The target is a major tropism determinant N-terminal domain-containing protein from a marine sediment metagenome, possibly shown as a single domain. The site considered here consists of beta strands and nearby loops.

Target sequence: MKTISIRTGGTREGYKELAAGSGISIVENPTDVTISATGGGGGADIKSGNVSIVDGGNSAVTFATAFATTPNAVACFSDNKAAVDVIEIGGISTTGFTIYIKKGHGGQPHTHSVDWIATNAGDP

Starting nanobody: QVQLQESGGGLVQAGGSLRLSCAASGNTGSLIFMGWYRQAPGKEREFVAGIVNGNLQFADSVKGRFTISRDNAKNTVYLQMNSLKPEDTAVYYCAAGDGSNGQFYWGQGTQVTVSS

Here is the predicted structure of the unmutated complex.
Amino acid sequence: MKTISIRTGGTREGYKELAAGSGISIVENPTDVTISATGGGGGADIKSGNVSIVDGGNSAVTFATAFATTPNAVACFSDNKAAVDVIEIGGISTTGFTIYIKKGHGGQPHTHSVDWIATNAGDP
Amino acid sequence: QVQLQESGGGLVQAGGSLRLSCAASGNTGSLIFMGWYRQAPGKEREFVAGIVNGNLQFADSVKGRFTISRDNAKNTVYLQMNSLKPEDTAVYYCAAGDGSNGQFYWGQGTQVTVSS
Repeated sequence: MKTISIRTGGTREGYKELAAGSGISIVENPTDVTISATGGGGGADIKSGNVSIVDGGNSAVTFATAFATTPNAVACFSDNKAAVDVIEIGGISTTGFTIYIKKGHGGQPHTHSVDWIATNAGDP
Repeated sequence: QVQLQESGGGLVQAGGSLRLSCAASGNTGSLIFMGWYRQAPGKEREFVAGIVNGNLQFADSVKGRFTISRDNAKNTVYLQMNSLKPEDTAVYYCAAGDGSNGQFYWGQGTQVTVSS
């Protein structure tokens, strides 16, 4: 039996049986009760980071923990460089993706700071 | 001001290997990038491989065939080129990028020729 004490305005009003709602697991153990999320919202996750990439170069981003489903990803320059360079993203999977910097025209290359965000919490 | 000195270019048969070295001297304390670009005749100079803030970066055309390492004590970067193909034939330029002032430095280049 899994029960909790109910209070309203600081007054105890009795006991209620603890029932799991959608996406919640309740397990009674000998000395406590474990309440866990079981993935009701489809297991949405968000990851983010920063990398430095030279013009013409690329960087593989490897997620520390894989997404349950393939994410969408975006990246953007996080530095103020006077260059017409282009960010491209490829190879998106549950374990990572690659960020490329393509040189926009002639001139000296730059080293860019790039912020990225990946998520599988997309709008349906 | 940074000076770059390359070595190790030459002629090699397809499928062979070469190792390039590039030593940096001068005001090297603010360098955040060291690596290699290449230029074939009639083409633009293109990125090959480099180390940016300790992270390795490679052009797709060389991934799995080339490796890069740096000896920080000597301010030297090494490019190991394996499984060379005729399309790798180019002048290879060492390059370095300074994070404090945005300056980009080039070596004089070393010819790599891969015969079929």

Numbering runs sequentially along each chain, not by an antibody scheme. Residues belong to the nanobody unless marked as the target's. All structures and binding outcomes are predictions, with no affinity measurements behind them.

Each round compares a variant with the baseline, the best design so far. Mutations come in pairs, so neither can take sole credit or blame. The starting design has no reliable pose, so its contacts are unknown.

## Round 1

Would Phe58→Glu in CDR2 and Phe104→Asp in CDR3 change predicted binding?

Result: Yes, it is predicted to weaken, and the baseline stays. Trading aromatic rings for acids may remove useful hydrophobic surface, but no dependable pose emerges to confirm this.

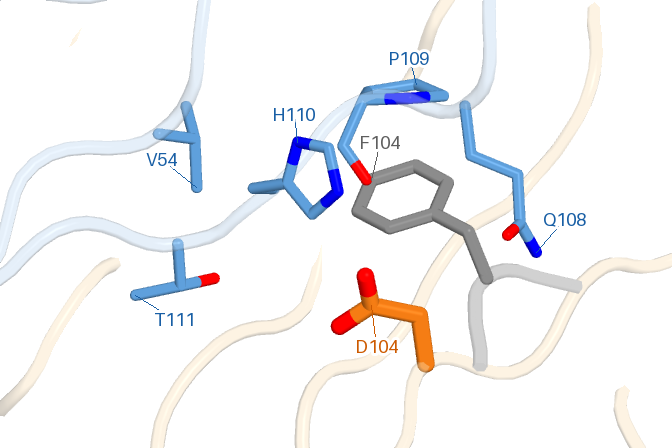
Phe104→Asp near target Pro109 and Thr111, with the old side chain gray, the new one orange and target residues blue. The close-ups each come from a single predicted structure, whose polar contacts are dashed; some don't hold up in repeat predictions, and the text doesn't count them.

## Round 2

Is a variant with Phe33→Lys in CDR1 and Asn53→Leu in CDR2 predicted to bind worse than the baseline?

Result: Yes, worse, so it is dropped. Its placement remains uncertain, leaving no contacts to explain why.

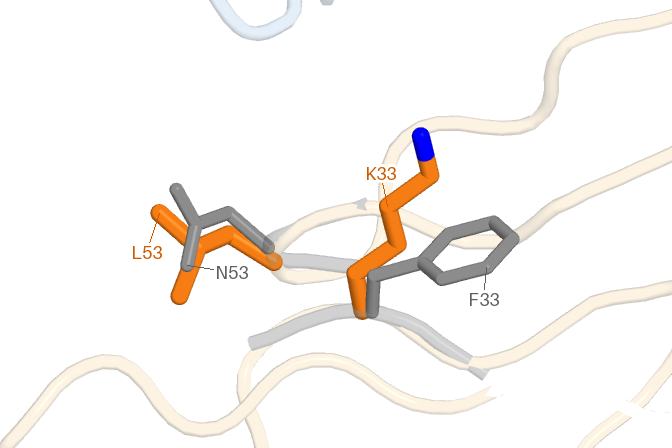
Phe33→Lys and Asn53→Leu, with the old binder laid onto the new pose and no target residue close enough to draw.

## Round 3

Should we worry about enlarging two CDR2 residues with Phe58→Trp and Ala59→Tyr?

Result: No, predicted binding is about the same. The added bulk yields no settled pose, and the baseline stays.

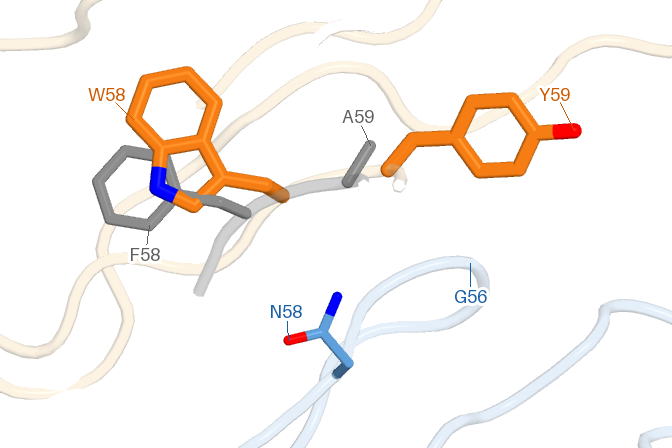
Phe58→Trp and Ala59→Tyr beside target Gly56 and Asn58.

## Round 4

Would Ile32→Leu in CDR1 and Phe104→Tyr in CDR3 make any difference to binding?

Result: Yes, the variant is expected to bind more weakly and is set aside. Both mutations are conservative, and without a reliable pose the cause is unclear.

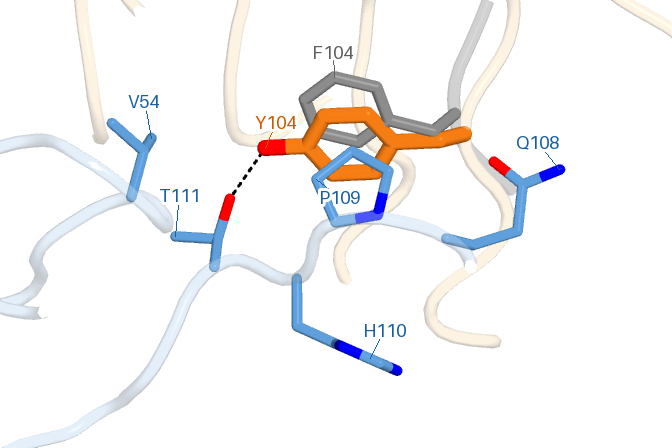
Phe104→Tyr near target Gln108, Pro109 and Thr111.

## Round 5

Do Gln57→Asn and Ala59→Val, both in CDR2, make a worse predicted binder?

Result: No, a better one, which becomes the baseline and has a credible pose. Asn57 hydrogen-bonds to the backbone of target Ser52 and Val54 and packs against target Ile53 and Val54. Val59 only grazes target Gly56 and Asn58. Asparagine is one carbon shorter than glutamine, which plausibly puts its amide at the right distance from the target strand.

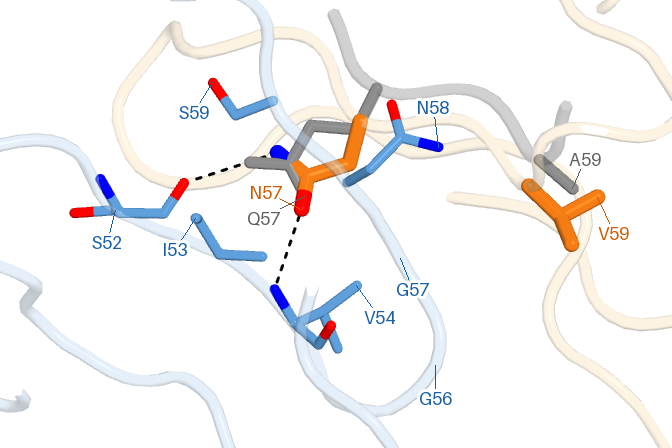
Gln57→Asn and Ala59→Val beside target Ser52, Ile53, Val54 and Asn58.

## Round 6

In CDR1, Ile32 rests against target Thr111, and Phe33 against target Val54 and Thr111. Are Ile32→His and Phe33→Val cause for concern?

Result: Yes, binding is predicted to worsen, and the baseline holds. His32 makes no lasting contact, and Val33 just brushes target Thr111. Phe104 also loses that threonine, although Asn53 gains packing against target Ser52. Thinner nonpolar coverage of target Val54 and Thr111 probably accounts for the decline.

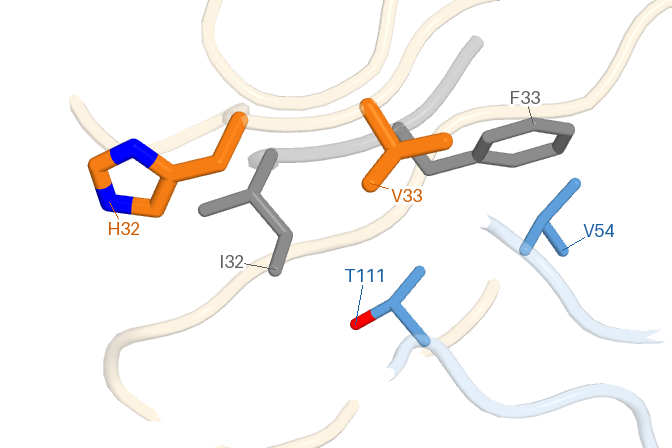
Ile32→His and Phe33→Val near target Val54 and Thr111.

## Round 7

In CDR3, Gly97 has no steady contact, while Phe104 lies against target Pro109 and Thr111. Would Gly97→His and Phe104→Trp alter binding?

Result: Yes, it is predicted to strengthen, and both carry forward. His97 hydrogen-bonds to target Thr111. Trp104 keeps the old contacts, reaches target Gln108 and hydrogen-bonds to the backbone of target Pro109. Tryptophan likely suits this loop because it combines a broad face for the proline with a ring NH donor.

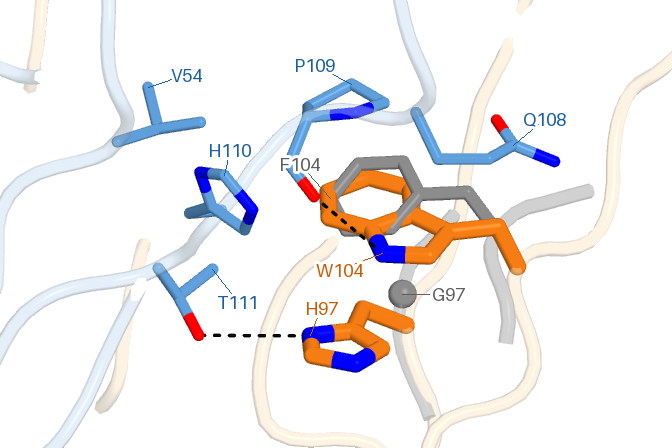
Gly97→His and Phe104→Trp beside target Gln108, Pro109 and Thr111.

## Round 8

Phe33 touches target Val54, and Asn57 bonds to the backbone of target Ser52 and Val54. Is the Phe33→Gly, Asn57→Phe variant a poorer binder?

Result: Yes, far poorer in the prediction, so it is discarded. The pose becomes unreliable, perhaps because glycine offers nothing to pack with and phenylalanine cannot replace the amide's hydrogen bonds.

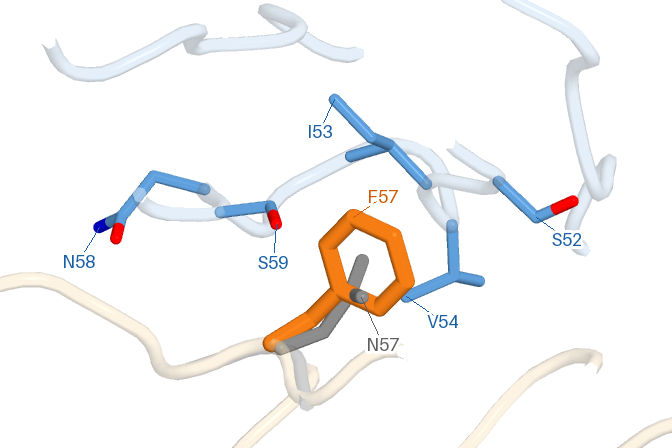
Asn57→Phe laid onto the earlier pose, near target Ser52, Ile53 and Val54.

## Round 9

Ile32 now only skims target Thr111, while Val52 in CDR2 sits against target Ser52, Ile53 and Thr111. Should Ile32→Leu and Val52→Ser worry us?

Result: Yes, predicted binding falls sharply, and the baseline stays. No convincing pose remains. Small, polar serine probably cannot supply valine's packing, though Leu32 has now appeared in two weaker variants.

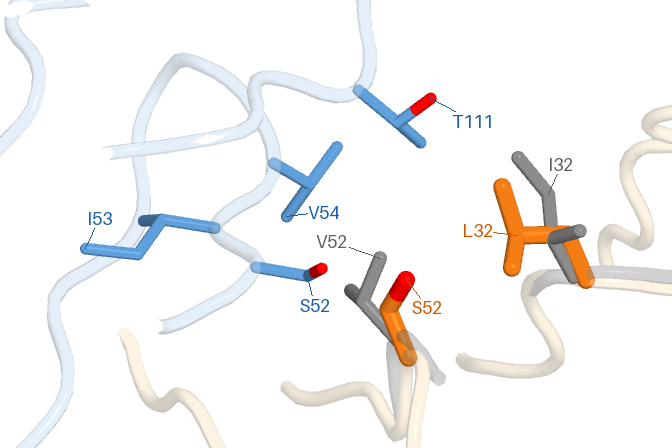
Ile32→Leu and Val52→Ser laid onto the earlier pose, near target Ser52, Ile53 and Thr111.

## Round 10

Val52 contacts target Ser52, Ile53 and Thr111, and Phe58 hydrogen-bonds to target Asn58 through its own backbone. Would Val52→Ile and Phe58→Gly shift binding?

Result: Yes, modelled binding is stronger, giving a new baseline. Ile52 packs against target Ser52, Ile53 and Val54, and Gly58 retains the backbone bonds, which need no ring. Framework Asp60 gains a hydrogen bond to target Tyr100, while Asn53 loses one to target Ser52 and Lys63 loses one to target Asn58. The gain may reflect a snugger seating of CDR2.

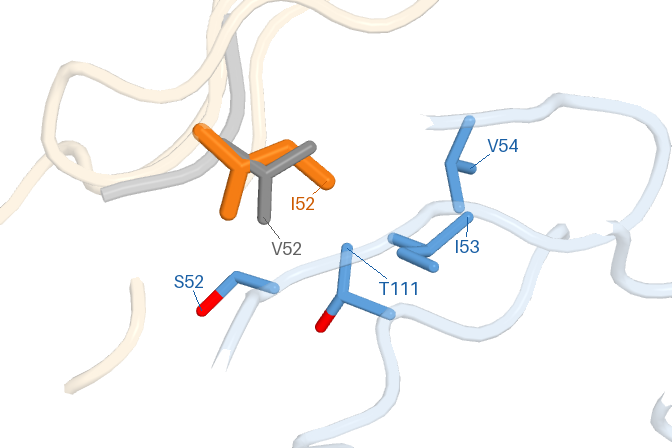
Val52→Ile beside target Ser52, Ile53, Val54 and Thr111.

## Round 11

Ile52 covers target Ser52 through Val54, and Asn53 lightly touches target Ser52. Does the Ile52→Ala, Asn53→Ile variant bind worse?

Result: Yes, it is predicted to be much worse and is dropped. Its pose is uncertain. Like serine, alanine may be too small at position 52, and isoleucine removes a polar group at 53.

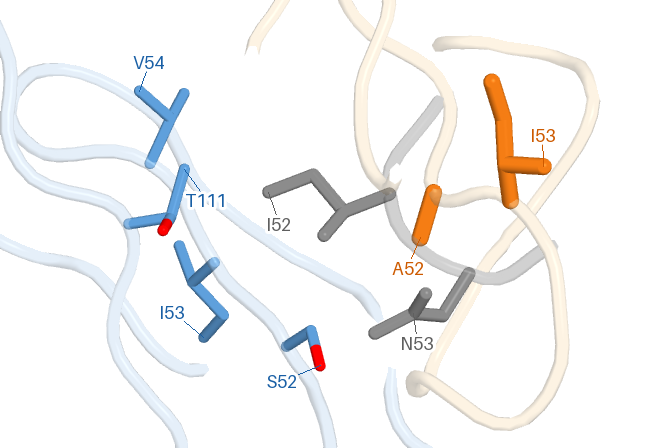
Ile52→Ala and Asn53→Ile laid onto the earlier pose, near target Ser52, Ile53 and Val54.

## Round 12

Phe33 meets target Val54, and Trp104 spans target Gln108, Pro109 and Thr111. Is there reason to worry about Phe33→Leu with Trp104→Ser?

Result: Yes, a large loss of binding is predicted, so the baseline remains. The nanobody no longer docks reliably. Both aromatic faces are gone, and serine presumably leaves the target's proline loop largely uncovered.

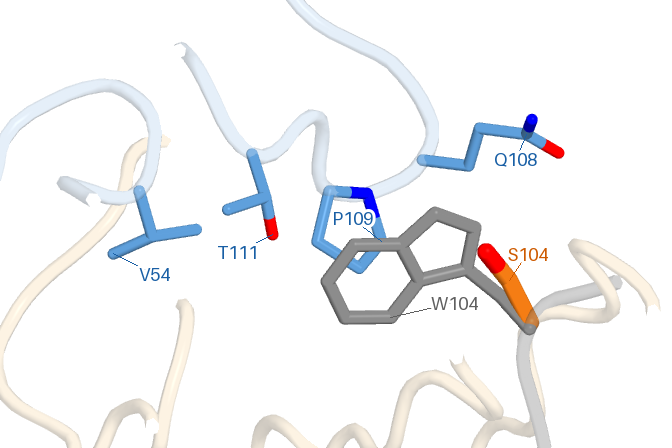
Trp104→Ser near target Gln108, Pro109 and Thr111.

## Round 13

Phe33 leans on target Val54, while Val59 grazes target Gly56 through Asn58. Would Phe33→Ile and Val59→Pro affect binding?

Result: Yes, it is expected to be far weaker, and neither is kept. There is no trustworthy pose. Isoleucine may lack the ring's reach, and proline could distort the backbone next to Gly58's hydrogen bonds.

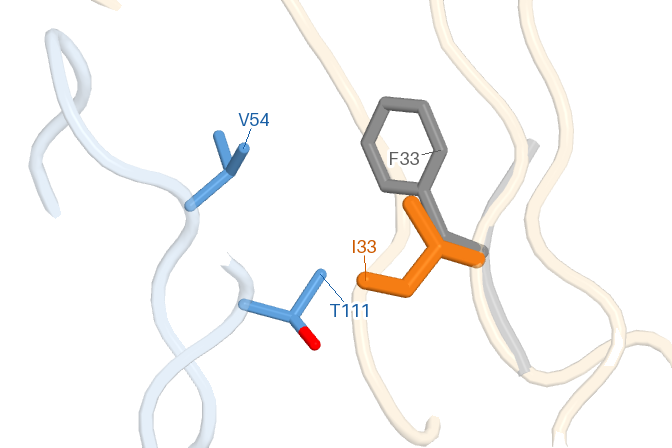
Phe33→Ile laid onto the earlier pose, near target Val54 and Thr111.

## Round 14

Asn53 brushes target Ser52, and Asn57 bonds to the backbone of target Ser52 and Val54. Do Asn53→Leu and Asn57→Trp give a worse binder?

Result: Yes, far worse by prediction, and the baseline stands. The docking becomes doubtful. Tryptophan probably crowds a spot suited to a small amide, while leucine's side chain cannot hydrogen-bond.

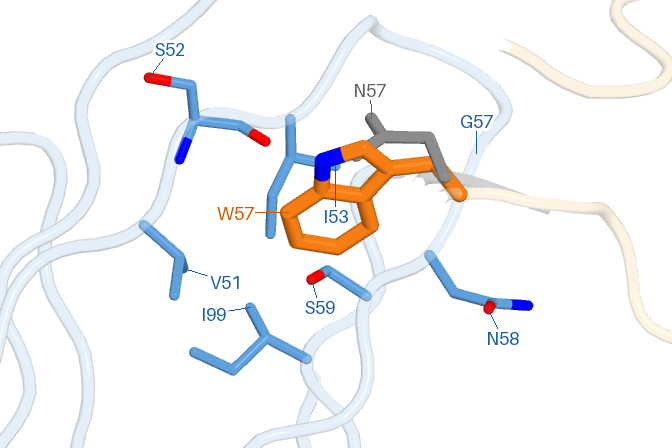
Asn57→Trp laid onto the earlier pose, near target Ser52, Ile53 and Ser59.

## Round 15

Asn57 bonds to the backbone of target Ser52 and Val54, and Gly58's backbone bonds to target Asn58. Should we be wary of Asn57→Met and Gly58→Asn?

Result: Yes, computed binding drops steeply, and the pair is rejected. No firm pose survives. Methionine is flexible yet lacks an amide, suggesting that hydrogen bonding matters at 57. An asparagine one position along apparently does not compensate.

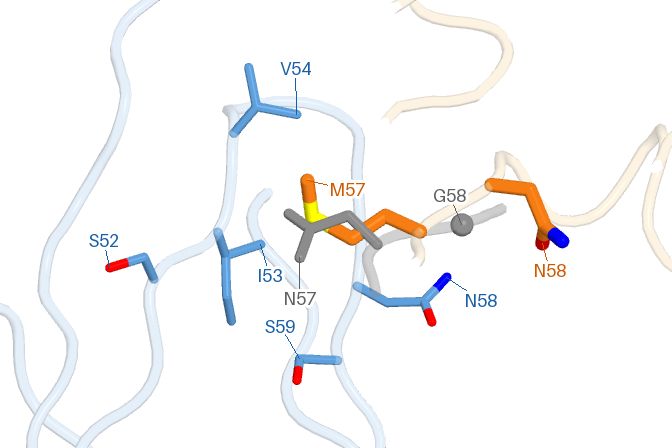
Asn57→Met and Gly58→Asn near target Ser52, Val54 and Asn58.

## Round 16

In CDR2, Ile52 lies against target Ser52 through Val54, and Asn55 makes glancing contact with target Val51 and Ser52. Would Ile52→Leu and Asn55→Phe change binding?

Result: Yes, it is predicted to improve, and this becomes the baseline. Leu52 packs against target Ser52, Ile53 and Thr111, and Phe55 against target Val51 and Ser52. Asn53 regains its hydrogen bond to target Ser52 and packs against it, while His97 loses its bond to target Thr111. Fuller coverage of the strand plausibly outweighs that loss.

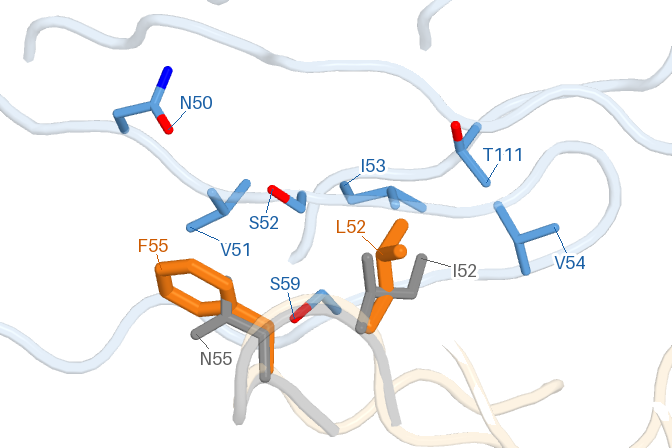
Ile52→Leu and Asn55→Phe beside target Val51, Ser52, Ile53 and Thr111.

## Round 17

Leu56's backbone hydrogen-bonds to target Ser59, and Asn57 still bonds to the backbone of target Ser52 and Val54. Is the Leu56→Asp, Asn57→Trp variant a weaker binder?

Result: Yes, it is predicted to be much weaker and is not adopted. The pose is again unreliable. Aspartate could in principle keep a backbone bond, so losing Asn57 seems the likelier cause, though the added charge may contribute.

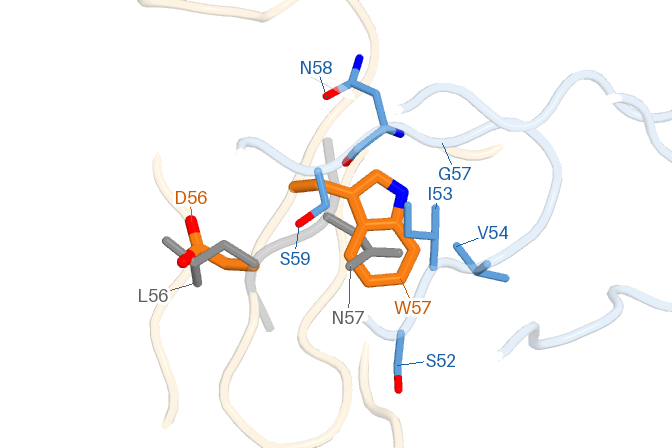
Leu56→Asp and Asn57→Trp laid onto the earlier pose, near target Ser52, Val54 and Ser59.

## What the target wants

The best design comes from round 16 and carries Val52→Leu, Asn55→Phe, Gln57→Asn, Phe58→Gly, Ala59→Val, Gly97→His and Phe104→Trp. It is predicted to bind far better than the start, with a confidently modelled interface.

Final nanobody: QVQLQESGGGLVQAGGSLRLSCAASGNTGSLIFMGWYRQAPGKEREFVAGILNGFLNGVDSVKGRFTISRDNAKNTVYLQMNSLKPEDTAVYYCAAHDGSNGQWYWGQGTQVTVSS

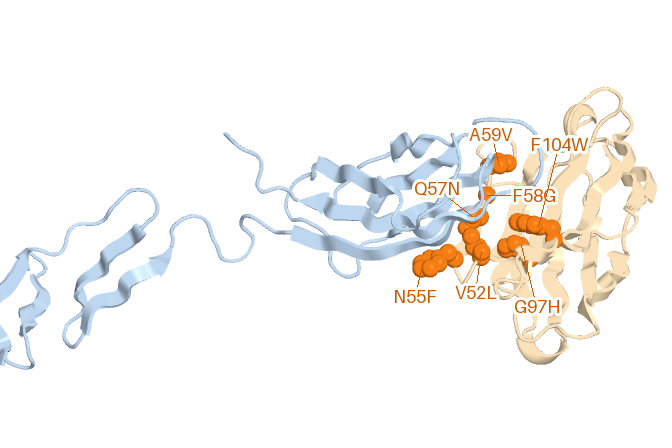
The final complex, with the target pale blue, the binder pale orange and side chains that differ from the start as orange spheres.

The predictions favor a CDR2 that follows the target from Val51 to Ser59. That means asparagine at 57 to bond with the target backbone, a branched hydrophobic residue at 52, a hydrogen-bonding side chain at 53 and an aromatic ring at 55. Positions 56 and 58 bond through their backbones, and glycine suffices at 58.

Around this core, the models favor Phe33 and framework Phe47 against target Val54, with Asp60 bonding to target Asn58 and Tyr100. Target Pro109 draws an aromatic cluster of Trp104 and framework Tyr37 and Trp106.

Although paired mutations leave individual effects uncertain, the predictions argue against replacing Phe33 or Ile32, shrinking 52 to alanine or serine, putting hydrophobic residues at 53 or 57, introducing proline at 59, or placing a small polar or acidic residue at 104.